The target was the anti-sigma B factor antagonist of Streptomyces.

Target sequence: MPSFDVHVSDLLERTVVTVTGELDFDTCPRVTRVTDAVHIRNRTLCLDLAGVPFLDASGLGLLQGLHRHTDAQGGLLLLSGLQAQPRRVLELTGTRTQFRVTTARLGTTAHLPPHHASP

Starting nanobody, numbered sequentially along the chain: QLQLVESGGGLVQPGGSLRLSCEASGFTFGNSLMGWYRQAPGKQRELVAYIATSGSTYYADSVKGRFTISRDNAKNTVYLQMNSLRPEDTAIYYCAKIDLLRGRPPPIYWGKGTPVTVSS

Predicted starting complex, target first:
Amino acid sequence: MPSFDVHVSDLLERTVVTVTGELDFDTCPRVTRVTDAVHIRNRTLCLDLAGVPFLDASGLGLLQGLHRHTDAQGGLLLLSGLQAQPRRVLELTGTRTQFRVTTARLGTTAHLPPHHASP
Amino acid sequence: QLQLVESGGGLVQPGGSLRLSCEASGFTFGNSLMGWYRQAPGKQRELVAYIATSGSTYYADSVKGRFTISRDNAKNTVYLQMNSLRPEDTAIYYCAKIDLLRGRPPPIYWGKGTPVTVSS
């Protein structure tokens, strides 16, 4: 079974939601459940898609819904790490310009936040 | 041999309606987006609407509330119902299929286009 994971990191000026796996009908609700719980209020929500090799129409709908949600709360949605397939879907559907997209990593070129150390 | 054949275009007065059809042949509807694009003279081709196999839809802001995309899988056909037409909707309308493939950028396939003219 392909693994799917959603992880939240709260930083001073932004919240980073990191997604690993495919964004489709079965997985998008797991992202929505997480993002609905994020405190946005004039902050940047970064959706890190570096681990997302594939999205379909459900995935695109998730991104559009999240954009509307963050905008309504005075926040900003930032997409990072777009791989070739997701980037092409945004381009072909004319939705690329609706999103702020970065090709740079989140502030530093270092790694993603480390895993928890075991006890 | 993939083919996308549009029909239903024509000349219509402002406020009128047209229904475009796109019949697809030579492939199975897998994990794809089907949709409509349009290109007015001297402008870039732009997305009008798309529909996924799941039935999920998207509309450009300029057509929301006026246009409806739908799909008949038994006939391999996608429809665009265009209501409350305006002169700025004048364009050649193209049916398109975007194959959502894992591991590579999706290819797009185009129909021949059907002209729509909205003029008083």

All structures and changes in binding described here were computed, not measured.

The first trial changed the binder's Ser56 to Met in CDR2, and Arg104 to Tyr and Pro106 to Tyr in CDR3, and the result was a decline in predicted binding. Pro106 had rested against the target's Gln85 and Arg88, whereas Arg104 had only grazed that glutamine and Ser56 had no lasting partner. The variant could not be placed reliably, so disturbed packing at the proline was only one possible cause. The starting design remained the template.

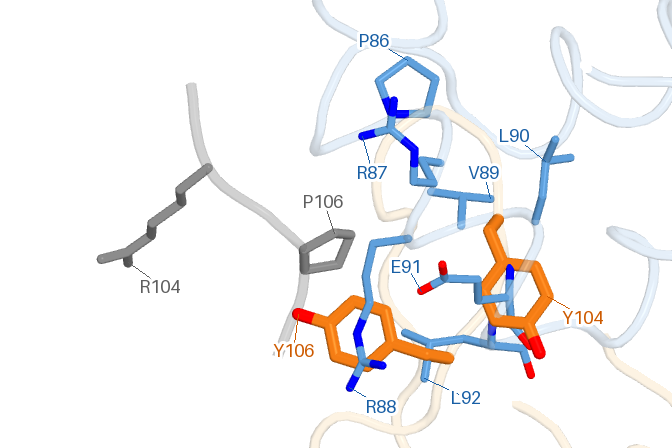
Pro106 to Tyr and Arg104 to Tyr near the target's Arg88, Val89 and Leu92, with old side chains gray, new ones orange and target residues blue. In every panel, a dashed line is a polar contact in that particular model; the description keeps to bonds found in a majority of the models.

Trial 2 examined Leu33 to Phe, Tyr58 to Leu and Leu100 to Phe, one in each CDR, and the prediction was reduced binding. Leu33 had lain against the target's Ala57, and Leu100 against its Phe54, Asp56 and Val89. Tyr58 had met the target's Thr95 and given its Gln98 a hydrogen bond that a leucine side chain cannot supply. No dependable structure emerged to separate these effects.

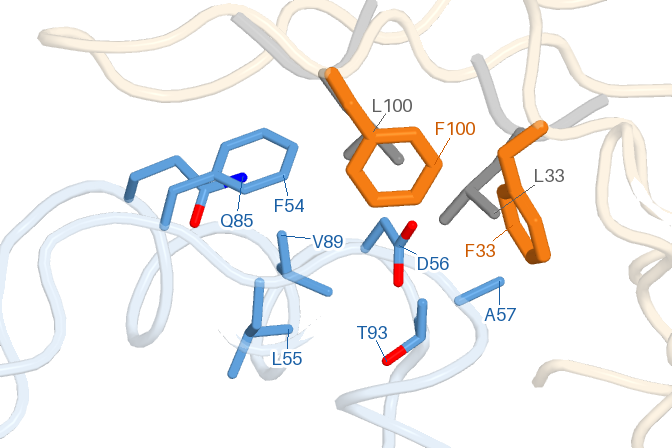
Leu100 to Phe and Leu33 to Phe, with the target's Phe54, Asp56, Ala57 and Val89.

With Leu100 to Phe, Arg102 to Thr and Pro106 to Ala in trial 3, the binder's modelled hold on the target loosened. All three CDR3 residues had made contacts, Arg102 lying against the target's Phe54 and forming a salt bridge with its Glu22. Losing that charge plausibly contributed, although the new arrangement was uncertain.

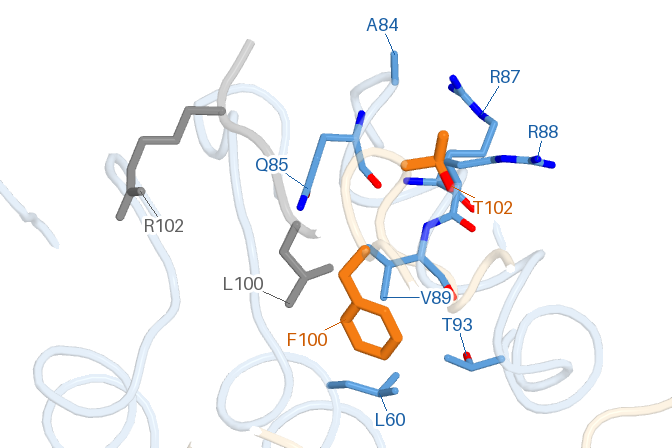
Leu100 to Phe and Arg102 to Thr, with the target's Gln85, Arg88 and Val89.

In trial 4, the variant carrying Leu100 to Ala, Arg102 to His and Pro105 to Lys had lower predicted affinity. Its contacts could not be established. Alanine lacks most of leucine's packing surface, and the shorter, mostly neutral histidine is a poor partner for the target's Glu22, so either substitution could have mattered, as could the lysine.

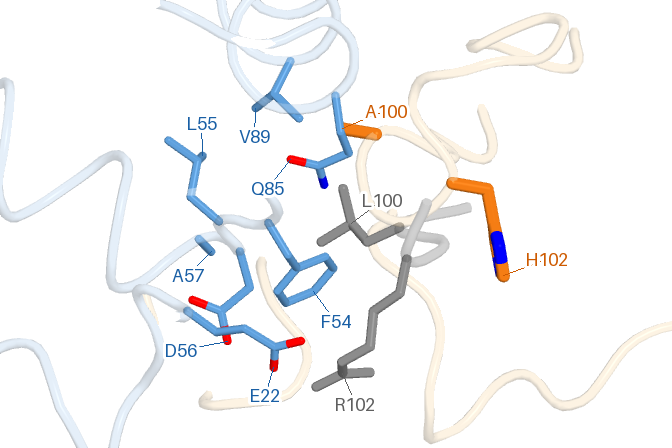
Leu100 to Ala and Arg102 to His, with the target's Glu22, Phe54 and Val89.

Trial 5, a test of Pro105 to Tyr alone, appeared to hurt binding in the model. This CDR3 proline had only brushed the target's Arg88, so direct contact explained little, and the variant had no well-defined placement. Because proline restricts the backbone, it may have served to shape the loop.

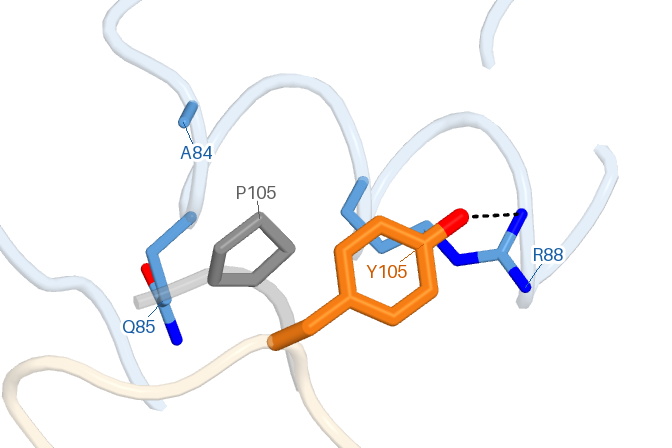
Pro105 to Tyr, with the target's Ala84, Gln85 and Arg88.

Introducing Tyr58 to Thr, Leu101 to Val and Pro105 to Gln in trial 6 brought a decline in computed binding. Of these residues only Tyr58 had been firmly engaged, with Leu101 in CDR3 merely skimming the target's Phe54 and Gln85. Without a trustworthy structure, the loss of the tyrosine's contacts could not be distinguished from a change in loop shape.

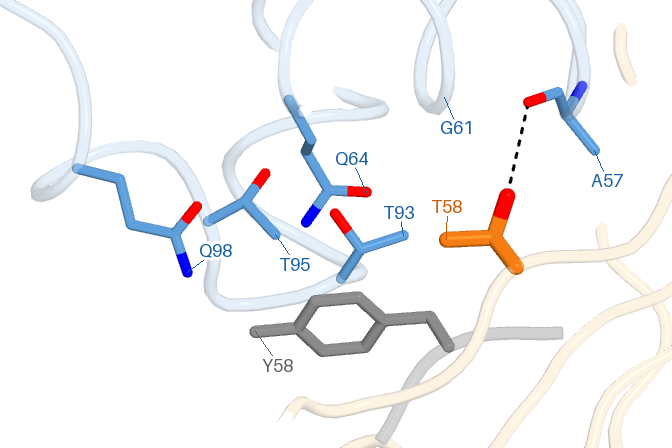
Tyr58 to Thr, with the target's Gln64, Thr95 and Gln98.

For trial 7, Leu33 to Phe by itself, the prediction was weaker binding. The CDR1 leucine had sat against the target's Ala57, a small side chain on a helix. A larger, rigid ring may have fitted poorly so close to the helical backbone, though the model was too uncertain to show a clash.

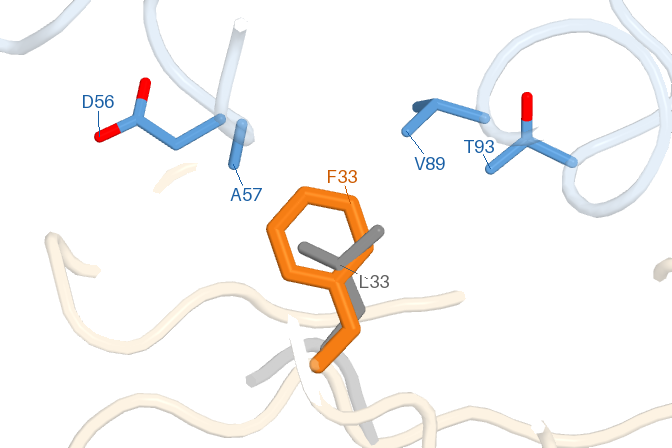
Leu33 to Phe, with the target's Asp56 and Ala57.

With Asn31 to Asp in CDR1, Thr53 to Ser in CDR2 and Pro107 to Arg in CDR3, the predicted hold in trial 8 tightened greatly. Local contacts hardly accounted for this. Asp31 gave up slight contacts with the target's Phe54 and Asp56, position 53 stayed free, and Arg107 just reached the target's Leu92, where the proline had made no steady contact.

Elsewhere, the framework residue Tyr37 moved its hydrogen bond from the backbone of the target's Leu92 to that of its Thr93. It also settled against that threonine, which the binder's Leu47 and Tyr50 left, while Pro106 gained contact with the target's Val89. The binder seemed to have reseated itself, although no single substitution could be credited. This variant became the template.

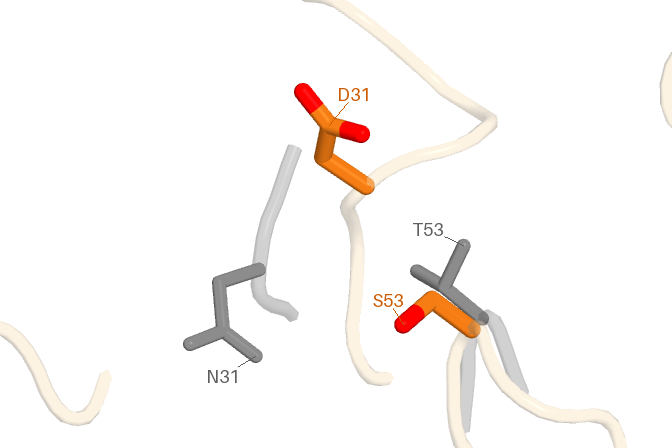
Asn31 to Asp and Thr53 to Ser, with no target residue close enough to be drawn.

In trial 9, the variant with Leu101 to Phe, Arg102 to Ile and Ile108 to Tyr, all in CDR3, fell sharply in predicted affinity. In the template, Arg102 had paired with both Glu22 and Asp24 of the target while lying on its Phe54, and Ile108 had met the target's Leu92. Removing the charge facing two carboxylates was a likely cost, but no reliable structure confirmed it.

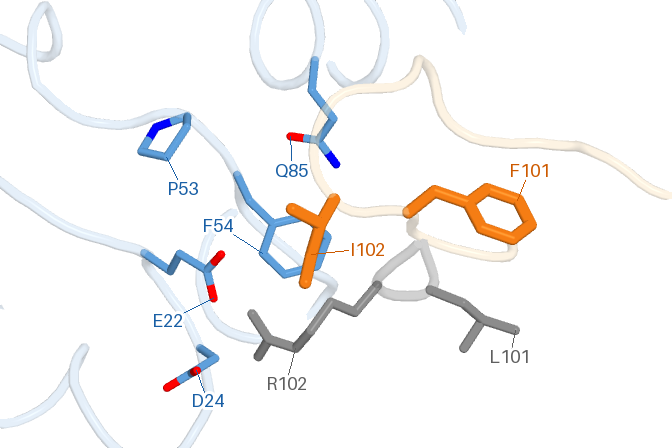
Arg102 to Ile and Leu101 to Phe, with the target's Glu22, Asp24 and Phe54.

Leu33 to Asn, in trial 10, appeared to hurt modelled binding severely. The template's leucine only grazed the target's Ala57, and asparagine actually made fuller contact, but the binder's Tyr58 lost both its hydrogen bond and its packing with the target's Gln98. A polar amide facing a methyl group may have been a poor match that unsettled other parts of the interface.

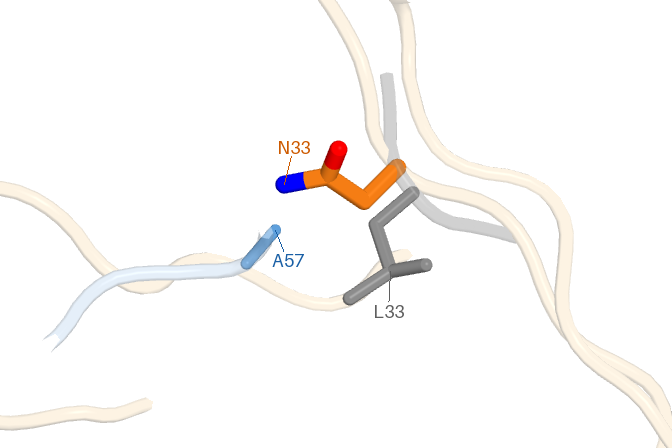
Leu33 to Asn beside the target's Ala57.

Introducing Pro106 to Met in trial 11 produced a steep decline in predicted binding. The compact proline had fitted against Arg88 and Val89 on a target helix. Methionine's flexible, nonpolar chain was apparently no replacement, though the variant's placement was too doubtful to reveal why.

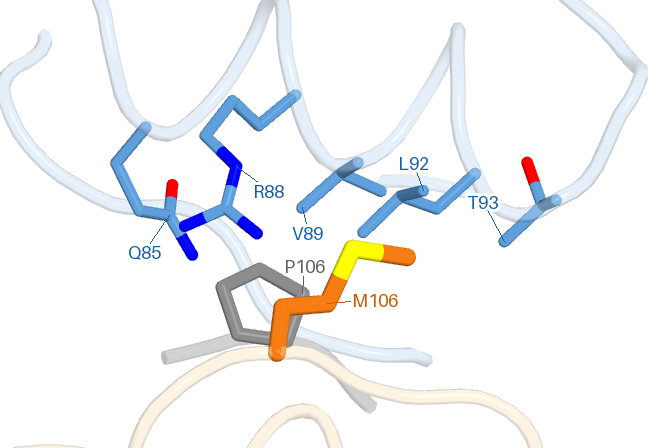
Pro106 to Met, with the target's Gln85, Arg88 and Val89.

Trial 12 combined Tyr50 to Phe, Arg102 to Ile and Ile108 to Tyr, and the prediction was greatly reduced binding. Tyr50, in CDR2, had leaned on the target's Leu60, and the new contacts were unresolved. The other two substitutions were shared with trial 9, which cast suspicion on them and left the value of the tyrosine's hydroxyl unknown.

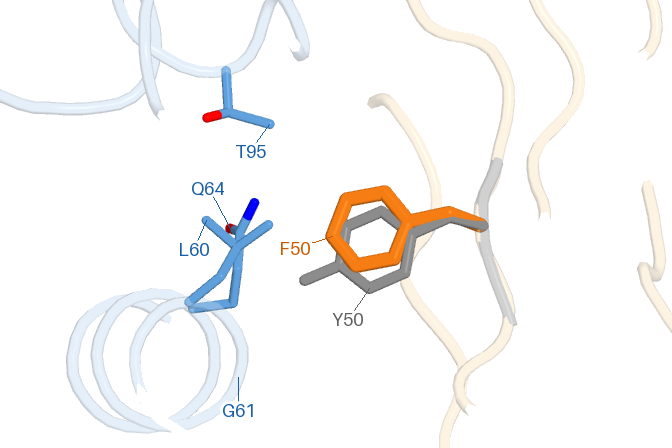
Tyr50 to Phe, with the target's Leu60, Gln64 and Thr95.

With Tyr50 to Val alone in trial 13, the computed hold loosened markedly. Valine met the target's Thr93 instead of its Leu60. The binder's Tyr37 lost its hydrogen bond to the target backbone and Tyr58 parted from the target's Gln64, although Arg102 gained packing against the target's Glu22. The aromatic ring's reach probably helped to keep this face of the binder in register.

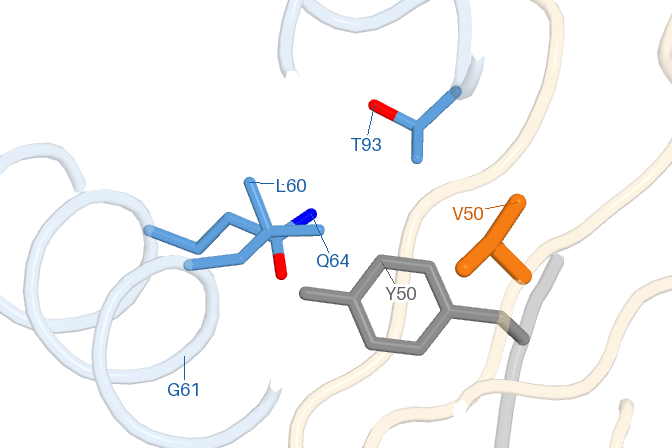
Tyr50 to Val, with the target's Leu60, Gln64 and Thr93.

In trial 14, the CDR3 variant bearing Ile98 to His, Arg102 to Met and Arg107 to Met had far lower predicted affinity. Ile98 and Arg107 had made only glancing contact with the target's Thr93 and Leu92, respectively. No credible complex was obtained, but methionine could not have kept the salt bridges of Arg102, making their loss a reasonable suspect.

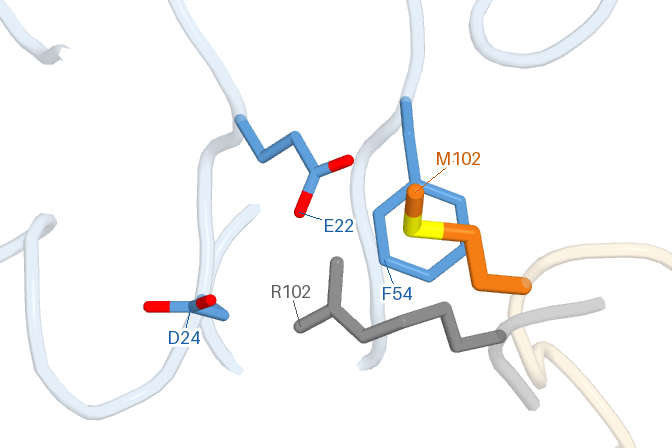
Arg102 to Met, with the target's Glu22, Asp24 and Phe54.

Pro106 to Gln, in trial 15, seemed about neutral for predicted binding, and the template was kept. Glutamine exchanged the proline's contacts with the target's Arg88 and Val89 for one with its Gln85. Since the similarly sized methionine had fared much worse, a polar tip near this polar neighbour may have compensated for the missing ring.

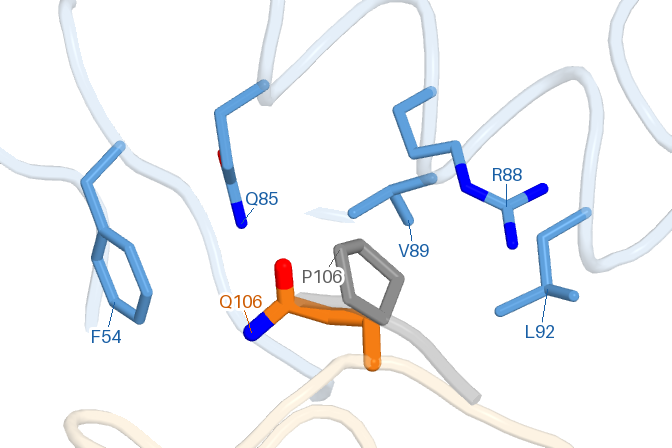
Pro106 to Gln, with the target's Gln85, Arg88 and Val89.

Introducing Leu101 to Arg in trial 16 gave an improvement in predicted binding. Both side chains only skimmed the target's Phe54, so the contacts offered no explanation. Arginine may have suited a partly exposed site better, or complemented the acidic residues in this region of the target. The substitution joined the template.

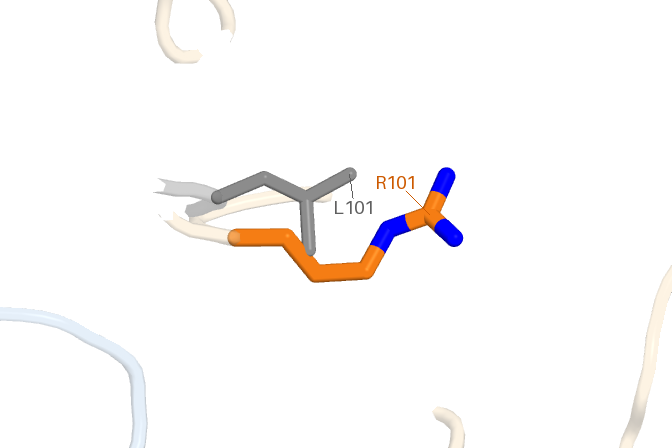
Leu101 to Arg, with no target residue near enough to be drawn.

Trial 17 examined Ile108 to Val, and the prediction was reduced binding. Valine still met the target's Leu92, but the binder's Leu100 lost its contact with the target's Ala57. Removing a single carbon may have thinned the hydrophobic packing enough to shift CDR3.

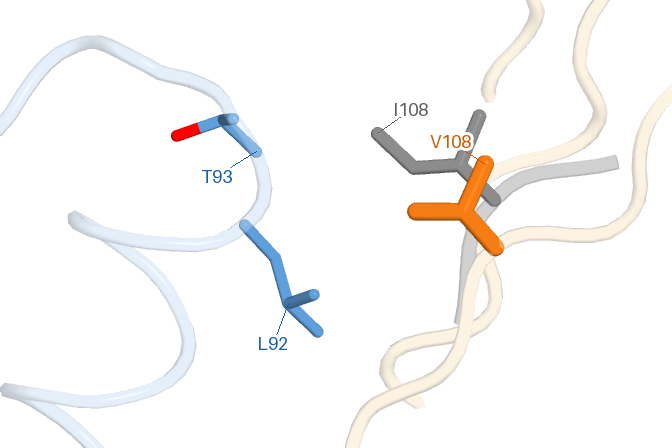
Ile108 to Val, with the target's Leu92 and Thr93.

With Tyr58 to Asn in trial 18, the modelled hold tightened. Asparagine kept the contact with the target's Gln64 and the hydrogen bond to its Gln98, giving up only the packing against the latter. A small amide seemed better suited than a bulky ring to a site between two glutamines, and this variant became the template.

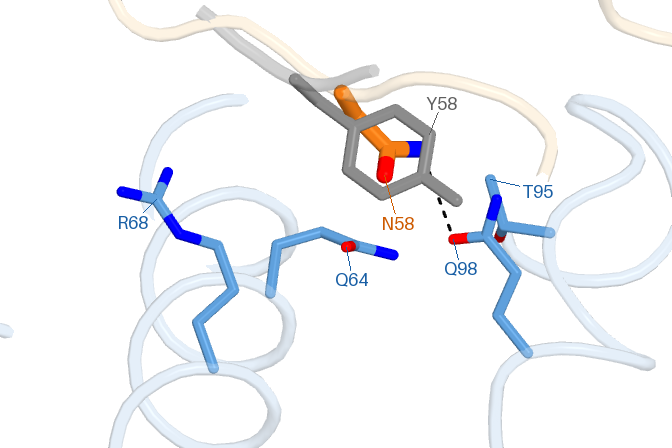
Tyr58 to Asn, with the target's Gln64, Arg68, Thr95 and Gln98.

In trial 19, the Asn58 to Ile variant's predicted affinity decreased. Isoleucine still lay against the target's Gln64 but could not hydrogen-bond to its Gln98. The two side chains being similar in size, the comparison suggested that the polar bond mattered, and asparagine was retained.

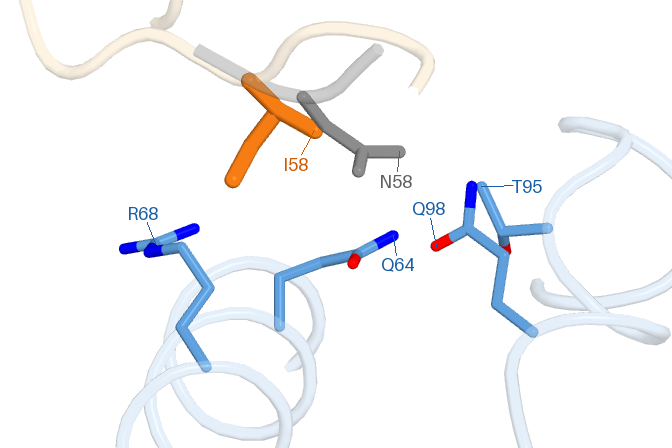
Asn58 to Ile, with the target's Gln64 and Gln98.

The best design was therefore that of trial 18, carrying Asn31 to Asp, Thr53 to Ser, Tyr58 to Asn, Leu101 to Arg and Pro107 to Arg. It was predicted to bind far better than the starting nanobody, through a confidently modelled interface.

Its sequence was: QLQLVESGGGLVQPGGSLRLSCEASGFTFGDSLMGWYRQAPGKQRELVAYIASSGSTNYADSVKGRFTISRDNAKNTVYLQMNSLRPEDTAIYYCAKIDLRRGRPPRIYWGKGTPVTVSS

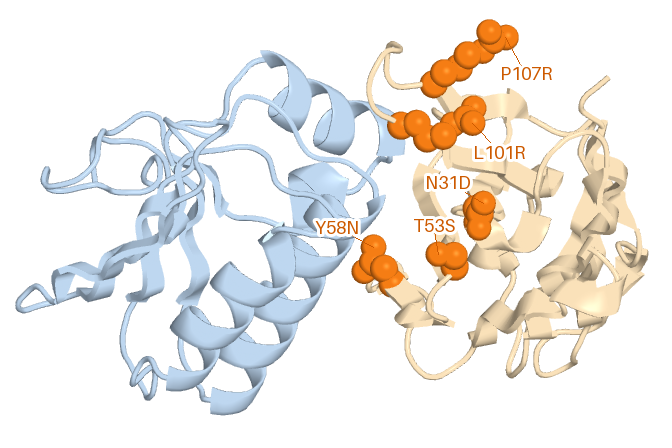
The whole final complex, with the target pale blue, the binder pale orange and side chains that differ from the start shown as orange spheres.

Overall, the predictions favored a binder that combined close nonpolar packing with a few polar anchors. In CDR3, Arg102 paired with the target's Glu22 and Asp24 and lay on its Phe54. Leu100 covered the target's Asp56 and Val89, Pro106 its Arg88 and Val89, and Ile108 its Leu92. Outside that loop, the preferred design placed an aliphatic Leu33 on the target's Ala57, an aromatic Tyr50 on its Leu60 and Thr95, and hydrogen bonds from Tyr37 to its Thr93 backbone and from a small, polar Asn58 to its Gln98. Arg101 and the group of Asp31, Ser53 and Arg107 were also favored in the binder, despite making little direct contact.

The predictions argued against phenylalanine or asparagine at binder position 33, valine at 50 or 108, a side chain unable to hydrogen-bond at 58, tyrosine at 105, and methionine at 106, where glutamine was tolerated. Every variant lacking Arg102 was also predicted to bind less well, although that residue was never replaced alone.